# Mutations in a minibinder against a Eubacteriales recombinase

The binder covers a mostly helical surface of a recombinase from Eubacteriales, where leucine, valine, methionine and tyrosine side chains lie alongside charged glutamates and lysines. The binder has 66 residues and meets this surface with two helices.

Target sequence, possibly a single domain of the protein: MKKQKSILQNQSKKQCYLCMVLYGDYSYKYVEDHHIFFGTSNRKNSEKHGFKVNLCLGHHRESNEAVHNNRETDLLLKKMCQEEYEKTHTRQEFVQIIGKSYLGGEFVRT

Starting binder sequence: SLKRRIKRVKKQIKIIYKRKKRSLKKLLKNIKNMDPEDLIKSIKTYLRHKEQYEILKKVLRILKSQ

Computed backbone of the complex, before any changes:
Amino acid sequence: MKKQKSILQNQSKKQCYLCMVLYGDYSYKYVEDHHIFFGTSNRKNSEKHGFKVNLCLGHHRESNEAVHNNRETDLLLKKMCQEEYEKTHTRQEFVQIIGKSYLGGEFVRT
Amino acid sequence: SLKRRIKRVKKQIKIIYKRKKRSLKKLLKNIKNMDPEDLIKSIKTYLRHKEQYEILKKVLRILKSQ
Repeated sequence: MKKQKSILQNQSKKQCYLCMVLYGDYSYKYVEDHHIFFGTSNRKNSEKHGFKVNLCLGHHRESNEAVHNNRETDLLLKKMCQEEYEKTHTRQEFVQIIGKSYLGGEFVRT
Repeated sequence: SLKRRIKRVKKQIKIIYKRKKRSLKKLLKNIKNMDPEDLIKSIKTYLRHKEQYEILKKVLRILKSQ
């Protein structure tokens, strides 16, 4: 299956998304592809809909701020992603893809 | 900490806002004297800073909502 383009960044540039948005660091560095929504089904849906970003090792898995080690970091990415998708889609469409909403209390259940 | 992240993002917003303003001012001051290649580069620089500014404002809003 052809790799889908990220809705959040141009991934051909080897920049860490969280370095850019949290630290203003636009330098090129080693990055890994991070699918924002976890699970077998949601990893596939994340690829299909471009819910993914490049992350450096420190933001992906190797520090206390990394998405895999920090709930606030993980939730930031999920909320940023959902808001971007909802510029051109409904919240109901997002919930049908991912199974829950990370924005607003009224859309918590699936 | 969330307060520390908010403070850092606010600092980055100030920096990128200044870059956005400076790139627009440079574009407008020199627009009559640029060849087409330099004009394209100047417009791209401004648009890049504008996009970065808008992303950071969104990040700040989300962090404040947590």

All structures and binding changes described here are computational predictions, not experimental observations. Each design adds one mutation to the working design, the best so far, and is compared with it.

## The target surface around Y23 and M80

The first design changes Q to T at position 12, where the helix 1 glutamine rests against target Y23 and G24. This variant is predicted to keep its affinity. Threonine only grazes target L22, Y23 and G24, while binder R8 gains a salt bridge to target E65. The changes may offset each other, and Q12 stays.

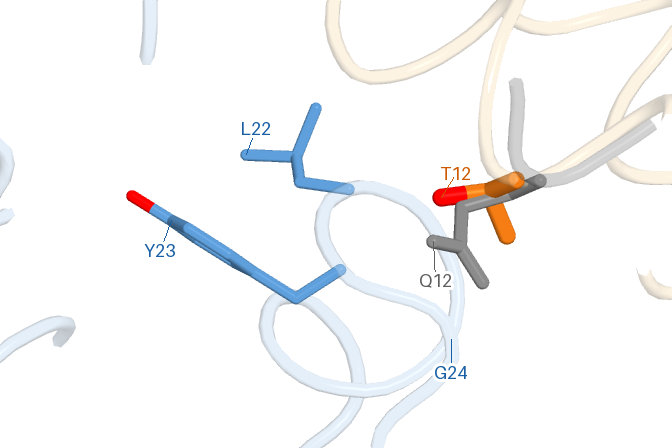
Q to T at position 12 beside target L22, Y23 and G24, with the old side chain gray, the new one orange and target residues blue. Here and below, any dashes link polar atoms that lie close in one sampled model; the text counts only contacts that most of the models share.

In helix 2, K to Y at position 58 replaces a lysine that lies against target M80, pairs with E84 and sits near the like charge of K87. Under this mutation, predicted binding is worse. No reliable bound arrangement emerges, so loss of the salt bridge is only a possible cause. K58 stays.

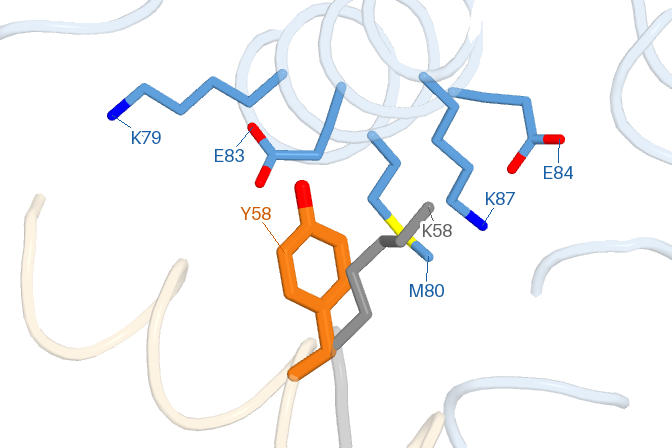
K to Y at position 58, with target M80, E83, E84 and K87.

Q to E at position 12 puts a negative charge where the neutral amide meets target Y23 and G24. The expected effect on affinity is detrimental. The binder cannot be placed with confidence, leaving no contacts to interpret, though a carboxylate may be ill suited to these uncharged residues. The mutation is dropped.

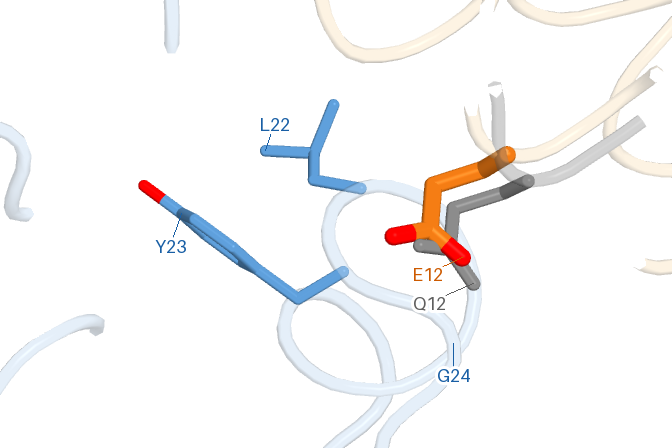
Q to E at position 12, with target L22, Y23 and G24.

K to M at position 58 removes the charge near target E84 and K87 but leaves a flexible chain beside M80. The variant is modelled to engage the target about as strongly as the working design does. Methionine contacts target M80 and E83, while binder V9, Q12 and L56 lose contact with target L22, G24 and V21, respectively. Relief from repulsion may balance these losses and the missing salt bridge. K58 is retained.

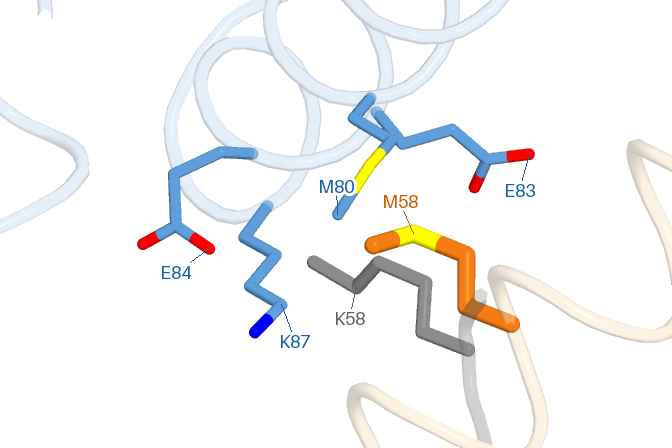
K to M at position 58, with target M80, E83, E84 and K87.

R to M at position 61 replaces the helix 2 arginine that forms a salt bridge with target E83. The variant keeps roughly the same computed affinity. Methionine hardly reaches E83, and the bridge from binder K58 to target E84 also disappears, suggesting that these ion pairs add little net binding energy. R61 stays.

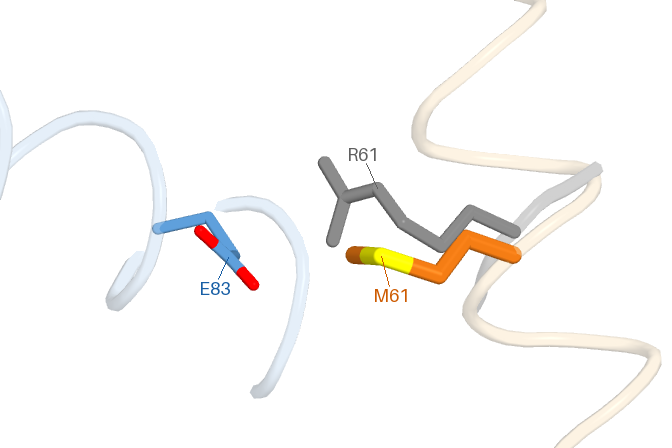
R to M at position 61, with target E83.

Q to N at position 12 shortens the amide side chain lying on target Y23 and G24 by one carbon. With this mutation, predicted binding is better. Asparagine makes a hydrogen bond to the backbone of target L22, probably because its length positions the amide well. N12 enters the working design.

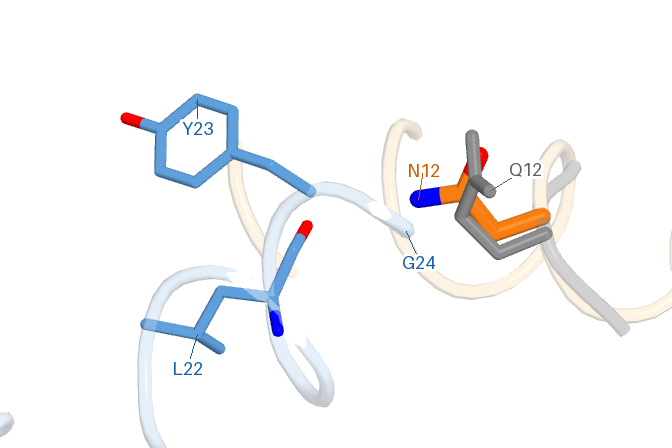
Q to N at position 12, with target L22, Y23 and G24.

## The N-terminal end of binder helix 1

R to N at position 8 replaces an arginine that both leans on target Y23 and hydrogen bonds to it. The predicted effect on affinity is detrimental. Asparagine only brushes target L22 and Y23, apparently too short to cover the ring. R8 is kept.

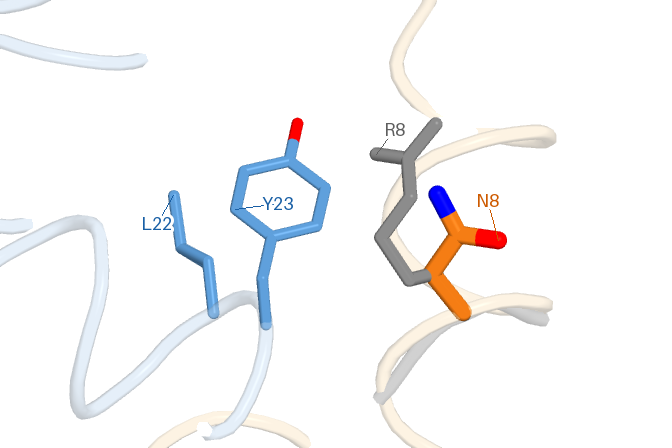
R to N at position 8, with target L22 and Y23.

L to Q at position 2 changes a leucine that has only marginal contact with target E72. The variant is expected to engage the target more strongly than the working design does. Glutamine settles against E72, and binder Q66 gains a hydrogen bond to target K79, although binder R5 loses its packing against target T73 and binder R8 its hydrogen bond to target Y23. A polar amide plausibly suits the acidic neighbor better than leucine does. Q2 is carried forward with N12.

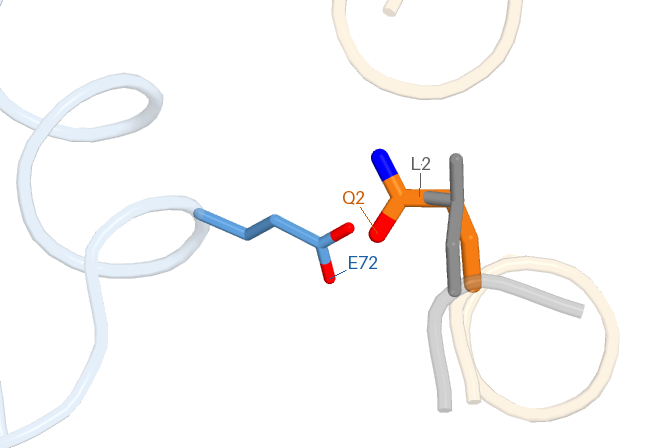
L to Q at position 2, with target E72.

## Basic side chains on both binder helices

K to Y at position 58 is now made alongside Q2 and N12, with the lysine still touching target M80 and pairing with E84. The variant is predicted to lose a great deal of affinity. Tyrosine lies against target M80 and E83, but the salt bridge is gone, as is the hydrogen bond from binder Q66 to target K79. Since methionine is tolerated here without that bridge, the bulky, rigid ring is the likelier cause.

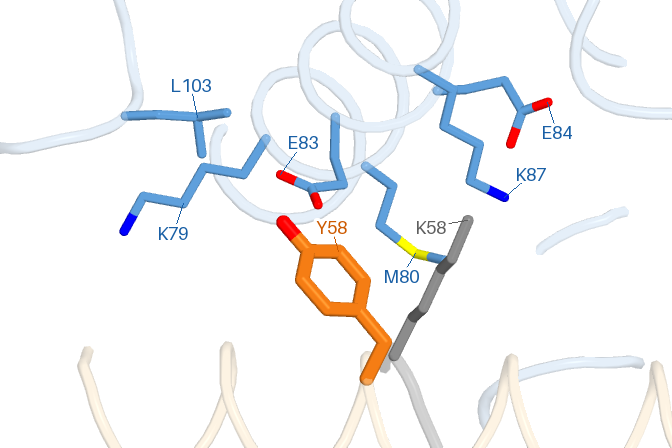
K to Y at position 58, with target K79, M80, E83, E84 and K87.

In helix 1, R to Y at position 5 replaces an arginine hydrogen bonded to target T73. Under this mutation, modelled binding is far worse. Yet tyrosine also bonds to T73 and adds contacts with target L22, E65 and E72, while binder N12 regains a bond to the target L22 backbone, evidently an intermittent one. The contacts do not explain the result, though losing a positive charge near two glutamates may matter. Neither tyrosine mutation is kept.

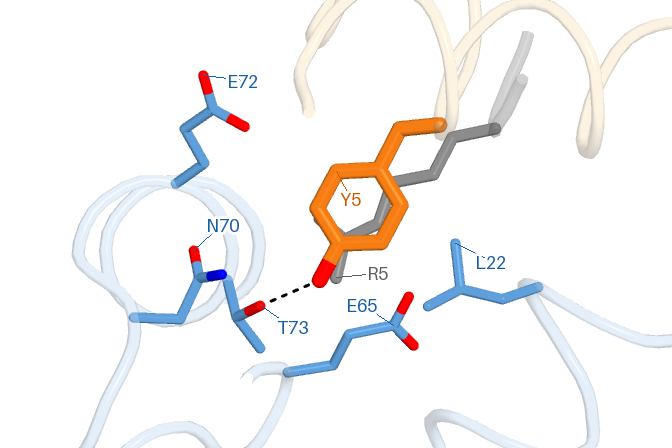
R to Y at position 5, with target L22, E65, E72 and T73.

R to T at position 8 puts a short, branched residue where arginine rests on target Y23. The computed effect on affinity is unfavorable. Threonine still contacts Y23, binder N12 bonds to that residue's backbone, and binder I55 meets target V21, so the contacts offer no clear cause. Together with the asparagine result, this suggests a need for arginine's length or charge. R8 remains.

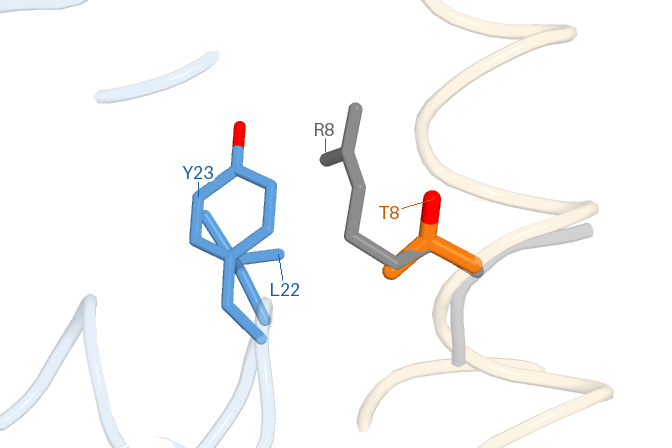
R to T at position 8, with target L22 and Y23.

K to L at position 58 substitutes an aliphatic group for the lysine that touches target M80 and sits between E84 and K87. The variant is predicted to bind about as strongly as the working design. Like methionine, leucine contacts target M80 and E83, so moderately sized nonpolar groups seem able to stand in for lysine. The working design is unchanged.

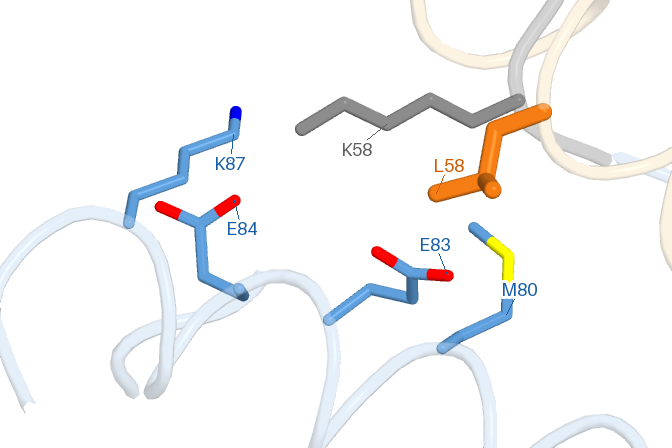
K to L at position 58, with target M80, E83, E84 and K87.

## The target surface from V21 to Y26 and around L76

Q to Y at position 52 replaces the helix 2 glutamine lying against target Y26. The variant loses predicted affinity. Tyrosine maintains that contact, and binder Q66 gains a hydrogen bond to the backbone of target L76, which leaves the decline unexplained. Q52 stays.

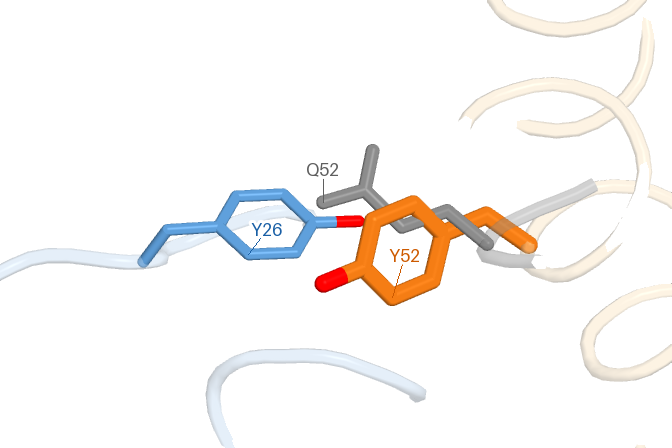
Q to Y at position 52, with target Y26.

L to F at position 63 enlarges the helix 2 residue that sits against target L76. With this mutation, binding is expected to be worse. Phenylalanine finds no stable contact with the target, and the binder adopts a different pose. The ring probably does not fit where leucine does, and L63 is retained.

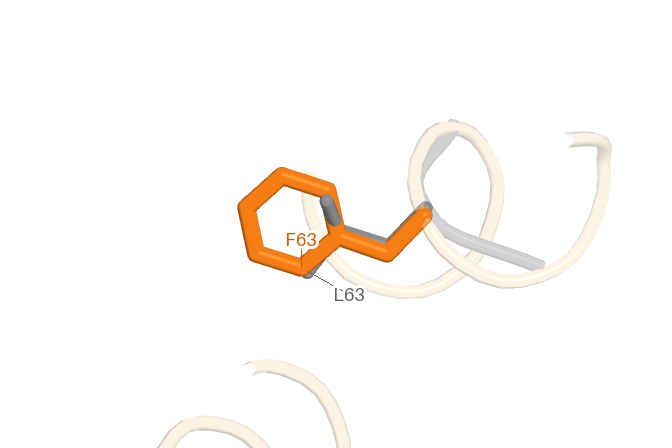
L to F at position 63, with the previous binder superimposed on the variant's pose.

In helix 1, N to T at position 12 replaces an asparagine that at this stage only skims target L22, Y23 and G24. The predicted effect on affinity is detrimental. Threonine's contact is similarly faint, while binder R8 gains a hydrogen bond to target Y23 and binder I55 a contact with target V21. These contacts do not account for the loss, but asparagine's intermittent backbone bonding may be the advantage. N12 stays.

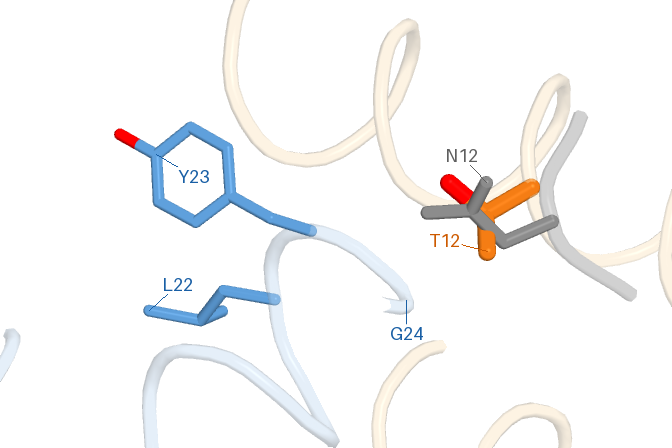
N to T at position 12, with target L22, Y23 and G24.

V to A at position 59 trims a helix 2 valine that touches target V21 and M80. The variant is modelled to engage the target more strongly than the working design does. Alanine keeps only the M80 contact, but binder K58 gains a hydrogen bond to the backbone of target M80, and binder R5 now rests on target L22. The smaller side chain may let the binder sit closer. A59 is adopted.

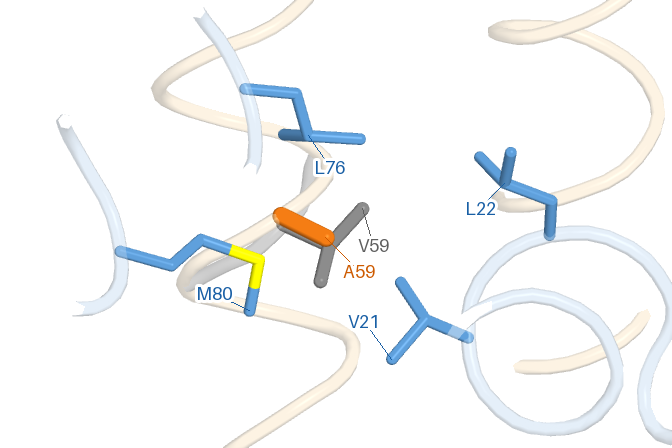
V to A at position 59, with target V21, L22, L76 and M80.

## The interface as a whole

The best design combines L to Q at position 2, Q to N at position 12 and V to A at position 59. Its predicted binding is far better than that of the starting design, and its interface is modelled with confidence.

Final binder sequence: SQKRRIKRVKKNIKIIYKRKKRSLKKLLKNIKNMDPEDLIKSIKTYLRHKEQYEILKKALRILKSQ

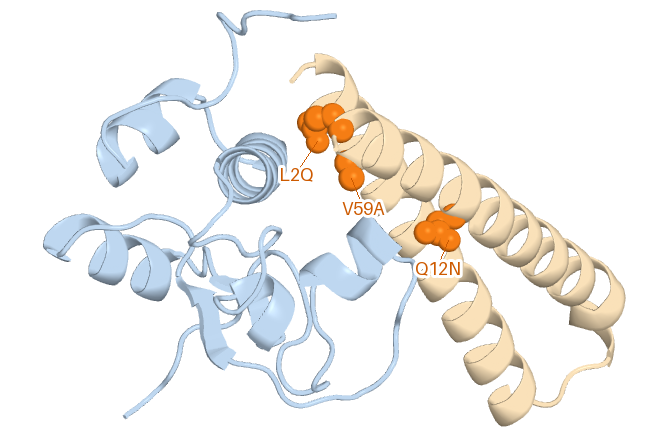
The final complex, with the target pale blue, the binder pale orange and side chains that differ from the start as orange spheres.

On binder helix 1, the predictions favor polar side chains of particular lengths: glutamine at position 2 beside target E72, arginine at 5 reaching target L22 and T73, and arginine at 8 covering target Y23 and bonding to the L22 backbone. At position 12, asparagine is preferred to glutamine, threonine or glutamate, although it makes no firm contact in the final model.

On helix 2, they favor a small residue at position 59 against target M80, leucine at 63 against target L76, and glutamine at 52 against target Y26. Position 58 accepts lysine, methionine or leucine, and 61 accepts arginine or methionine, so their salt bridges appear dispensable. Binder V9, I16, L56 and I62 supply further nonpolar contacts and Q66 bonds to target K79, but alternatives there are untested.

The predictions argue against tyrosine at binder positions 5, 52 and 58, phenylalanine at 63, short side chains at 8 and a negative charge at 12. Overall, they favor a close fit with well-placed polar groups over added aromatic bulk.